The starting design was a 121-residue nanobody (VHH) modelled against small ribosomal subunit protein bS16 from Leptospira. It lay across the target's β-strands, making contact through all three complementarity-determining regions (CDRs).

Target sequence: MVKIRLQRTGAKNNPHYRVVAADARSPRDGKFIDILGHYHPAEVKSQTVLDKEKILGWLSKGAQPTGTVLNLIKHEGIWAEYKQSLKK

Starting nanobody sequence: QVQLVETGGGLVQPGGSLRLSCAASGFSFRLYEMGWARQVPGKGLEWVSYIDYRGNTKYQDSVKGRFTISRDNAKSTVYLQMNSLKPEDTAVYYCATGLDFRGGKPEFDSWGQGTQVTVSS

Structure prediction before any mutation:
Amino acid sequence: MVKIRLQRTGAKNNPHYRVVAADARSPRDGKFIDILGHYHPAEVKSQTVLDKEKILGWLSKGAQPTGTVLNLIKHEGIWAEYKQSLKK
Amino acid sequence: QVQLVETGGGLVQPGGSLRLSCAASGFSFRLYEMGWARQVPGKGLEWVSYIDYRGNTKYQDSVKGRFTISRDNAKSTVYLQMNSLKPEDTAVYYCATGLDFRGGKPEFDSWGQGTQVTVSS
């Protein structure tokens, strides 16, 4: 099963996260399949950058976003677009 | 599958310039940190420069002011402009991605096949 989750990459005092597709069995901060975005909670501008097309692709394949990632994709409008695609 | 292909190496005289290119495929290039490392004959692999997804750059001290890294997200390509080349810059240059800073120095997950740069009279 593939999860869409955060992987920490920043220094201790400056948290940076990748949004990644990863096998659910992989350690949280271990190997990943692909980078789908970035999240910088301490930034004033551009805290979140997401690849909408790749995220929609993974969601359509059954990938499960974690709670934090789900909030990010909702705020960026991607979750609404995904739900709309299901009405087809 | 991450694929990185370096081009632009060659033989150049000291003081000369070369521009390396790295064509990337198999991943969302615009979201990946990209960089260059080099294998100097008789020495280990050392990082040269990197550029993050927002365009921020860093350079090893020995190349600052002479080398410029850049990226073109529309072409999925990263460049290294090398000016004022010295014999000490002779190495195989590798394009790299998957940058990890948790160890205090840049570490890359994936590399290309490399391109030879030779700076000699």
């Amino acid at each position: 099963m593939v999860k869409i989750r955060l992987q920490r990459t920043g220094a201790k005092n400056n948290p940076h996260y990748r949004v990644v597709a990863a096998d659910a069995r992989s350690p949280r901060d271990g190997k990943f399949i692909d980078i789908l975005g970035h999240y910088h909670p301490a930034e004033v501008k551009s805290q979140t950058v997401l690849d909408k097309e790749k995220i929609l692709g993974w969601l359509s394949k059954g990938a499960q976003p974690t709670g934090t990632v789900l909030n990010l994709i909702k705020h960026e409008g991607i979750w609404a677009e995904y739900k709309q695609s299901l009405k087809k | 599958q991450v694929q990185l292909v370096e081009t632009g190496g060659g033989l150049v005289q000291p003081g000369g310039s070369l521009r390396l290119s790295c064509a990337a495929s198999g991943f969302s290039f615009r979201l990946y940190e990209m960089g260059w490392a080099r294998q100097v004959p008789g020495k280990g692999l050392e990082w040269v420069s990197y550029i993050d997804y927002r365009g921020n750059t860093k350079y090893q001290d020995s190349v600052k002011g002479r080398f410029t890294i850049s990226r073109d997200n529309a072409k999925s390509t990263v460049y290294l402009q090398m000016n004022s080349l010295k014999p000490e810059d002779t190495a195989v240059y590798y394009c790299a991605t998957g940058l990890d800073f948790r160890g205090g120095k840049p570490e890359f997950d994936s590399w290309g096949q490399g391109t030879q740069v030779t700076v000699s009279s």

Residues were numbered sequentially along each chain, not by an antibody scheme. The binder's CDR1 ran along target residues Asp34 to His38 and reached Leu50, Asp51 and Lys54, while its Glu33 formed a salt bridge with target Arg18. CDR2 met target His38, His40 and Glu43, and CDR3 hydrogen-bonded to target Arg18. All structures and binding outcomes described here were computed, not measured. Each mutant was made from and compared with the baseline, the best design up to that point.

The replacement S28Q altered a CDR1 serine that hydrogen-bonded to target Asp51 and Lys54. Compared with the baseline, this mutant showed a loss of predicted affinity. No reliable binding pose emerged, so its contacts could not be assigned. Glutamine is also polar, but may have been too long to fit as serine did.

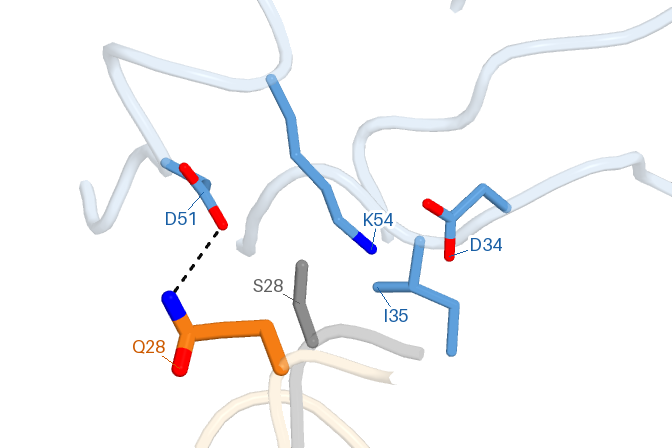
Close-up of S28Q with target Asp34, Ile35, Asp51 and Lys54, showing the old side chain in gray, the new one in orange and target residues in blue. The close-ups each come from a single predicted structure, whose polar contacts are dashed; some don't hold up in repeat predictions, and the text doesn't count them.

S28W+R102I replaced the same serine together with CDR3 Arg102, which only grazed target Arg8. The mutant behaved in the model as a severely compromised binder, and its placement was uncertain. A bulky indole in place of a small hydroxyl was a plausible cause, although the two replacements were not separated.

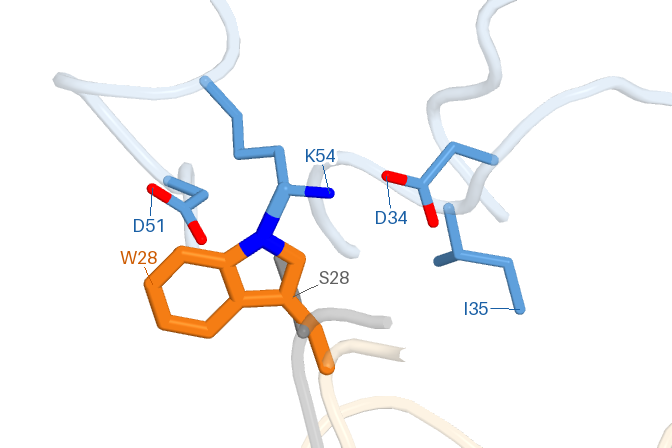
Close-up of S28W with target Asp34, Ile35, Asp51 and Lys54.

D109N removed the charge from a CDR3 aspartate that had no persistent target contact. Predicted binding was essentially unaffected, and the replacement was not retained. Asn109 brushed target Phe32, while binder Leu31 lost its packing against target Ile35. The charge apparently mattered little in this background.

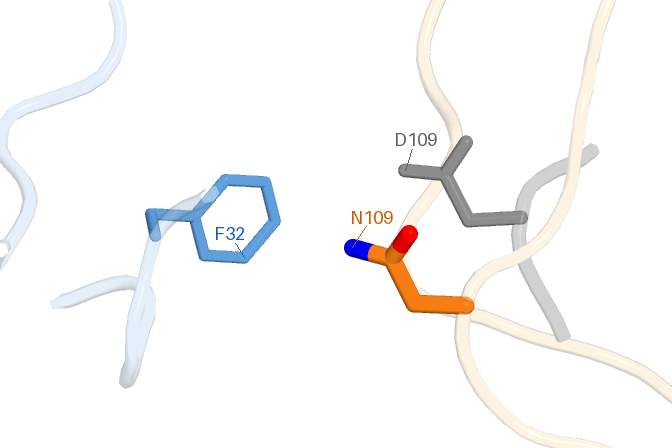
Close-up of D109N with target Phe32.

L31Y+Y32F changed adjacent CDR1 residues. Leu31 had rested against target Ile35, Leu36, Gly37 and His38, with its backbone hydrogen-bonded to His38, and Tyr32 had packed against target Ile35 and hydrogen-bonded to its backbone and to Asp34. Predicted affinity went down, and no dependable pose was obtained. Crowding at position 31, loss of the hydroxyl at position 32, or both could have been responsible.

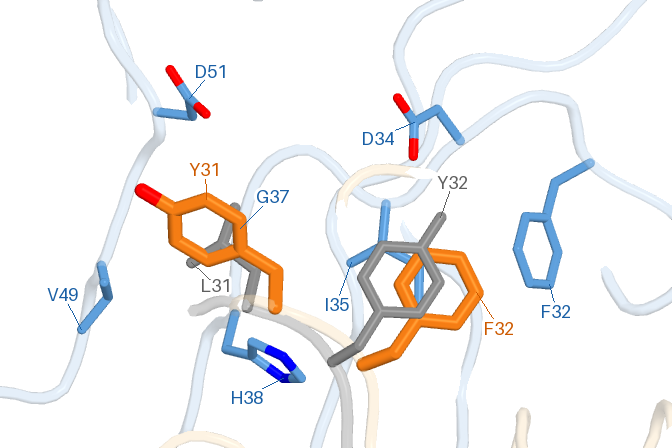
Close-up of L31Y+Y32F with target Phe32, Asp34, Ile35, Gly37, His38, Val49 and Asp51.

L31H altered only the leucine lying along target Ile35 to His38. Our calculations indicated that it disfavored complex formation, and they left the binder's position unresolved. A flat, polar imidazole was probably a poor substitute for an aliphatic side chain on this partly hydrophobic surface.

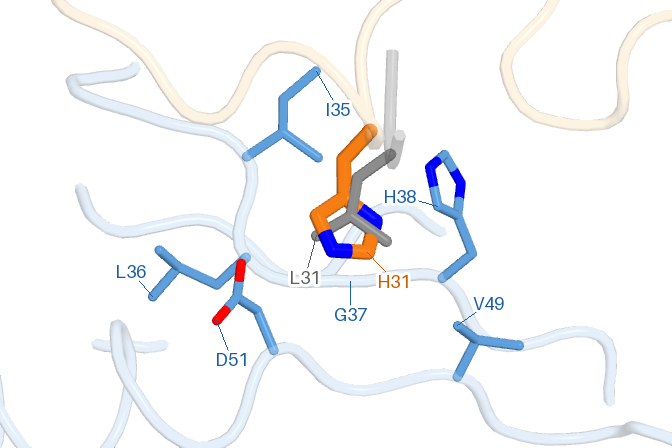
Close-up of L31H with target Ile35, Leu36, Gly37, His38, Val49 and Asp51.

R30L+Y53F replaced CDR1 Arg30, which hydrogen-bonded to the backbone of target Leu50, and CDR2 Tyr53, which packed against target His38 and His40 and hydrogen-bonded to the latter. Relative to the baseline, the mutant lost predicted affinity and could not be placed reliably. Both replacements removed hydrogen-bonding groups, so either might have accounted for the loss.

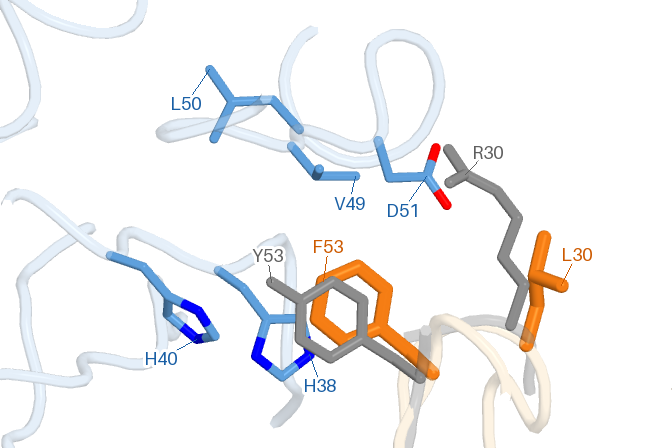
Close-up of R30L+Y53F with target His38, His40, Val49, Leu50 and Asp51.

L31V shortened the binder side chain that covered target Ile35 to His38. The mutant was predicted to be a compromised binder and gave no trustworthy pose. Because valine is also hydrophobic, the result suggested that leucine's reach and shape mattered as well as its nonpolar character.

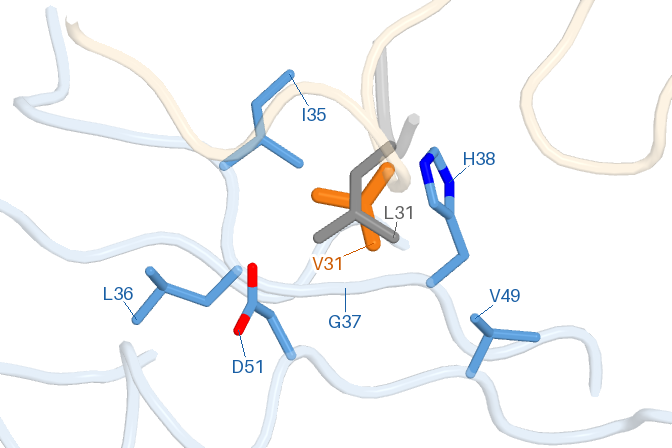
Close-up of L31V with target Ile35, Leu36, Gly37, His38, Val49 and Asp51.

Y53L exchanged the CDR2 tyrosine resting on target His38 and His40 for an aliphatic residue. Modelled binding was worse, with no well-defined arrangement of the complex. Leucine offers neither an aromatic face nor a hydroxyl, both of which suit histidine partners and may have been missed.

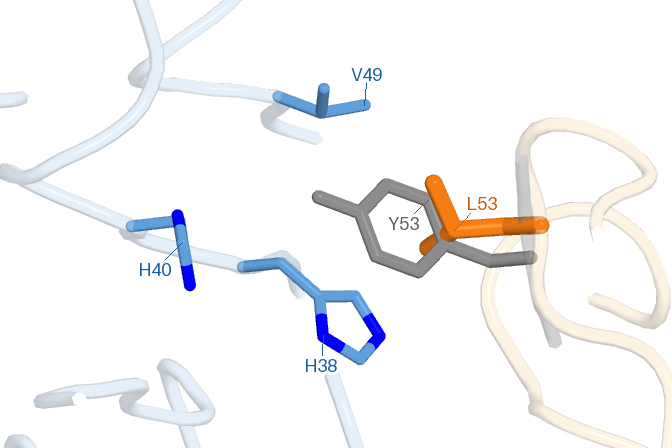
Close-up of Y53L with target His38, His40 and Val49.

S28T added a methyl group to the serine that hydrogen-bonded to target Asp51 and Lys54. Predicted affinity went up, and this mutant became the baseline. Thr28 hydrogen-bonded to target Asp34 through both backbone and side chain, and packed against target Lys54. Binder Arg30 gained a salt bridge with target Asp51, while binder Leu31 lost contact with target Gly37. Threonine probably helped by keeping a small hydroxyl-bearing side chain while restricting its orientation.

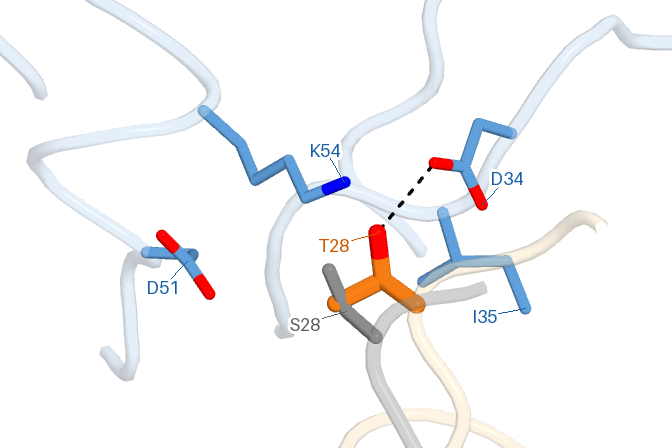
Close-up of S28T with target Asp34, Ile35, Asp51 and Lys54.

Y53N placed a small amide at the CDR2 position where tyrosine, in this baseline, packed against target His38. The calculations indicated that it disfavored complex formation. Asn53 still touched His38 and hydrogen-bonded to it, and binder Leu31 regained target Gly37. However, binder Thr28 traded its bonds to target Asp34 for one to Asp51, and the salt bridge from binder Arg30 disappeared. The tyrosine ring may therefore have helped to position CDR1 as well.

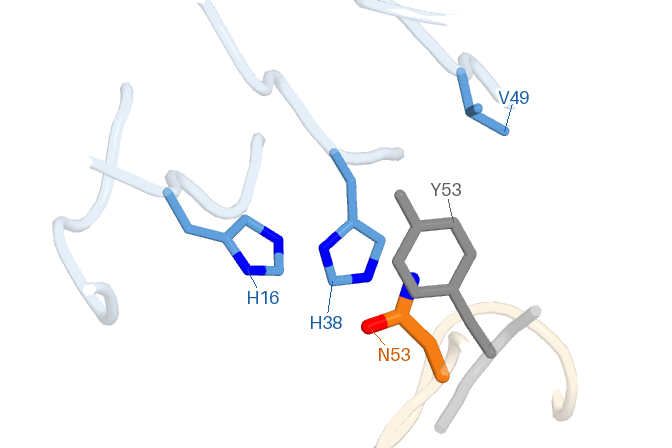
Close-up of Y53N with target His16, His38 and Val49.

R30Y+L99T replaced Arg30, which lay against target Asp51 in a salt bridge, and CDR3 Leu99, whose backbone hydrogen-bonded to target Arg18. The mutant showed a gain in predicted affinity over the baseline, and both replacements were carried forward. Tyr30 packed against and hydrogen-bonded to Asp51, and Thr99 kept the backbone bond. Binder Leu31 again contacted target Gly37, and binder Arg102 met target Thr9. A relatively rigid phenol may have suited Asp51 better than a flexible arginine, but neither replacement was tested alone.

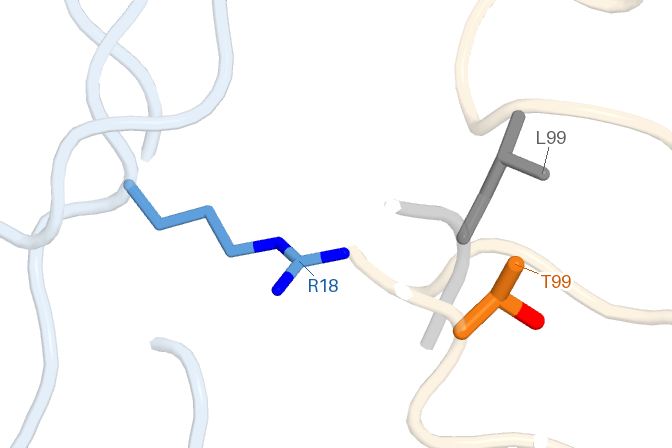
Close-up of L99T with target Arg18.

G98A+T99L added a methyl group to CDR3 Gly98, which had no lasting target contact, and restored leucine in place of Thr99, whose backbone bonded to target Arg18. The mutant behaved in the model as an improved binder and became the baseline. Leu99 kept the backbone bond and packed against target Phe32, while binder Arg102 left target Thr9. Ala98 made no stable target contact either. Hydrophobic packing by leucine or stiffening of the loop by alanine could have contributed; in either case, Thr99 proved dispensable.

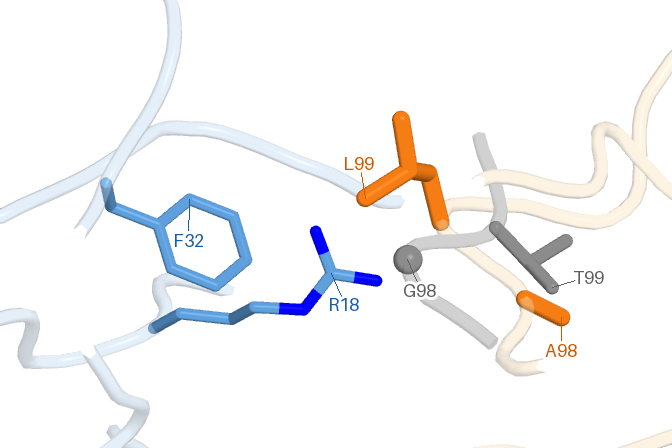
Close-up of G98A+T99L with target Arg18 and Phe32.

Y30R+Y32K introduced positive charges in place of Tyr30, the partner of target Asp51, and Tyr32, which packed against target Phe32 and Ile35 and hydrogen-bonded to Asp34 and the Ile35 backbone. Predicted binding was far worse, and no credible pose was found. Arginine had been accommodated at position 30 earlier, making Lys32 the likelier cause, though this was not isolated. Nearby target aspartates were evidently not enough to make these basic residues favorable.

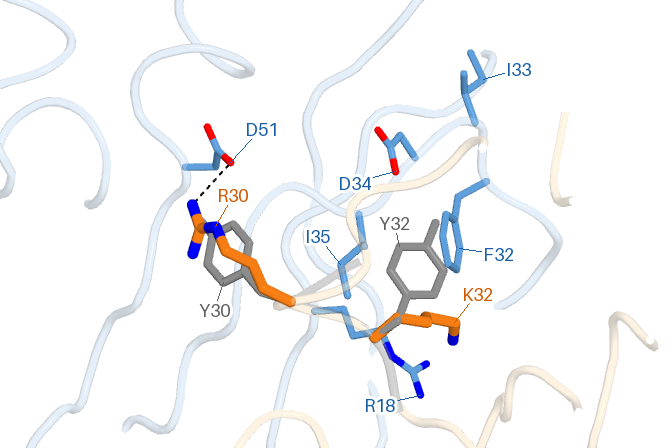
Close-up of Y30R+Y32K with target Arg18, Phe32, Ile33, Asp34, Ile35 and Asp51.

Y32I changed only the binder tyrosine that engaged target Phe32, Asp34 and Ile35. Predicted affinity fell sharply, and the binding mode was left undetermined. Isoleucine retained hydrophobicity but lacked the ring and hydroxyl, suggesting that this site depended on tyrosine's combination of broad packing and hydrogen bonding.

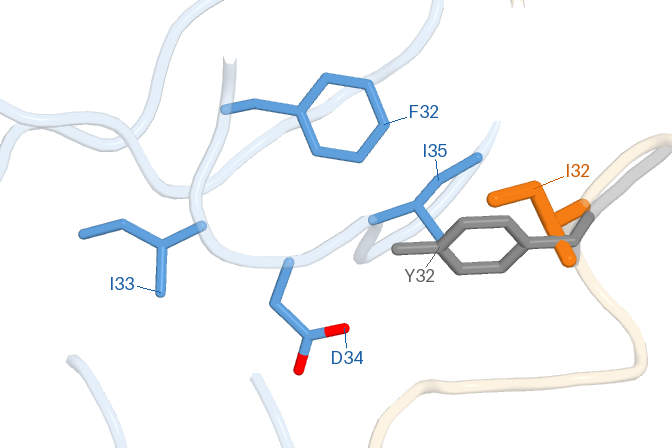
Close-up of Y32I with target Phe32, Ile33, Asp34 and Ile35.

F27Y+T28W altered CDR1 Phe27, which made only marginal contact with target Asp34, and Thr28, which hydrogen-bonded to that aspartate. The calculations indicated that the pair strongly disfavored complex formation, and they yielded no reliable pose. The result resembled that of the earlier Trp28 mutant and was consistent with a size limit there, although a contribution from Tyr27 could not be excluded.

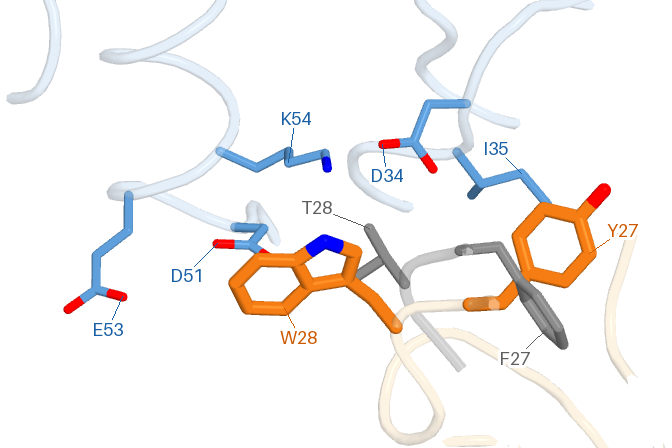
Close-up of F27Y+T28W with target Asp34, Ile35, Asp51, Glu53 and Lys54.

T28V+L31I largely preserved the sizes of Thr28, bonded to target Asp34, and Leu31, packed along target Ile35 to His38. Compared with the baseline, the mutant showed a large loss of predicted affinity and had no settled placement. Valine lacks threonine's hydroxyl, and isoleucine branches closer to the backbone than leucine does. Either difference could have disturbed the fit of CDR1.

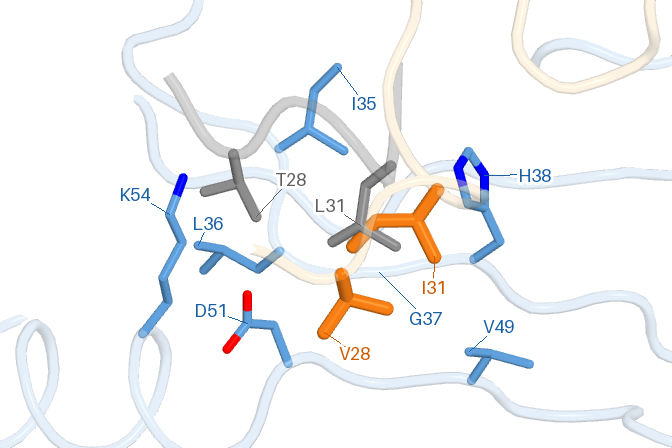
Close-up of T28V+L31I with target Ile35, Leu36, Gly37, His38, Val49, Asp51 and Lys54.

T28L substituted a larger, nonpolar residue for the threonine bonded to target Asp34. The mutant was predicted to be a severely compromised binder. Leu28 packed against target Leu36, Asp51 and Lys54 but lost the bonds to Asp34. Elsewhere, target Arg18 gained a salt bridge with binder Glu33 and a hydrogen bond to the backbone of binder Ala98. These additions apparently did not compensate for losing a small polar anchor among charged residues.

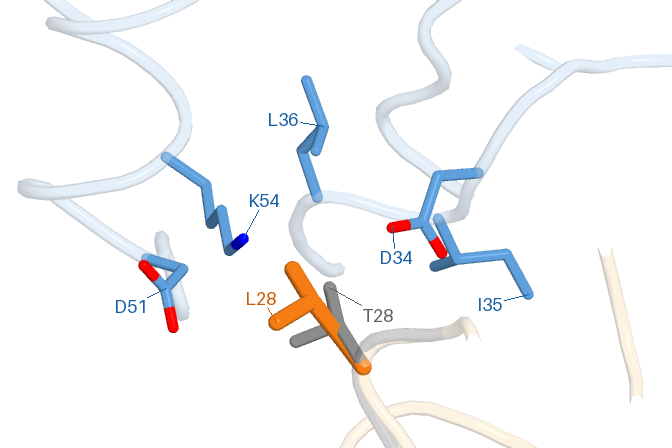
Close-up of T28L with target Asp34, Ile35, Leu36, Asp51 and Lys54.

R54Y replaced the CDR2 arginine that lay against target His40 and formed a salt bridge with target Glu43. Modelled binding was much worse, and the complex could not be positioned with confidence. Loss of the positive charge opposite Glu43 was the simplest explanation, though a poor fit of the ring was also possible.

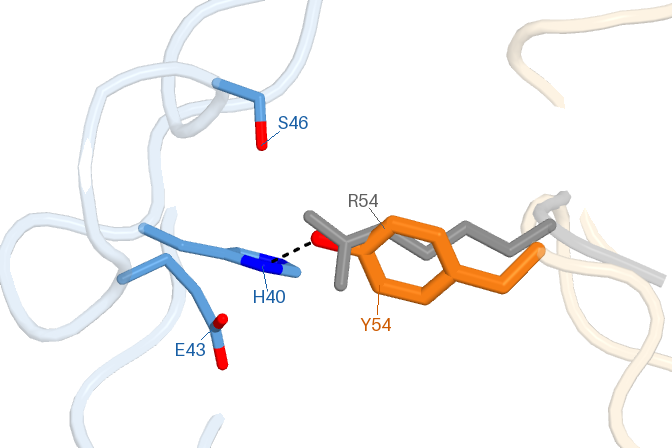
Close-up of R54Y with target His40, Glu43 and Ser46.

The best design overall was the baseline established by G98A+T99L, which differed from the start by S28T+R30Y+G98A. Its predicted binding was far better than that of the starting nanobody, and its interface was modelled with confidence. That interface also included a salt bridge between binder Asp109 and target Lys31.

Final nanobody sequence: QVQLVETGGGLVQPGGSLRLSCAASGFTFYLYEMGWARQVPGKGLEWVSYIDYRGNTKYQDSVKGRFTISRDNAKSTVYLQMNSLKPEDTAVYYCATALDFRGGKPEFDSWGQGTQVTVSS

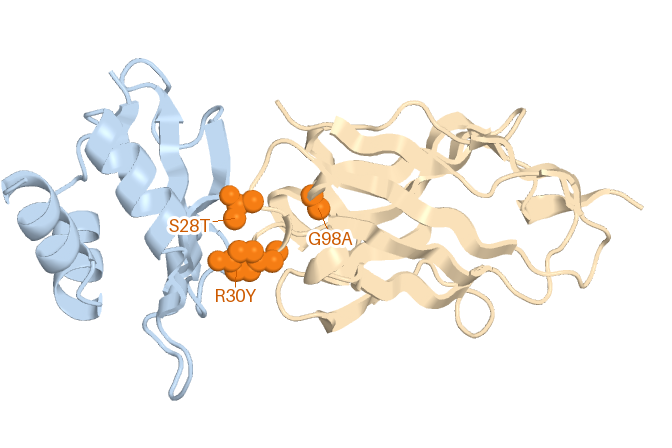
The whole final complex, with the target in pale blue, the binder in pale orange and side chains that differ from the start as orange spheres.

Taken together, the predictions favored a closely fitted CDR1 along the target strand from Asp34 to His38. They called for a small hydroxyl residue at binder position 28, preferably threonine facing target Asp34; leucine at 31 against target Ile35 to His38; and tyrosine at 32 to combine packing on target Phe32 and Ile35 with hydrogen bonding. In CDR2, they favored Tyr53 beside target His38 and His40, and Arg54 opposite target Glu43. Binder Tyr30 at target Asp51, Ala98, and Leu99 at target Arg18 and Phe32 also belonged to the preferred design, but their individual contributions were not established. The predictions argued against larger or nonpolar residues at binder position 28, shorter or polar substitutes for Leu31, nonaromatic residues at 32 and 53, and removal of the charge at 54.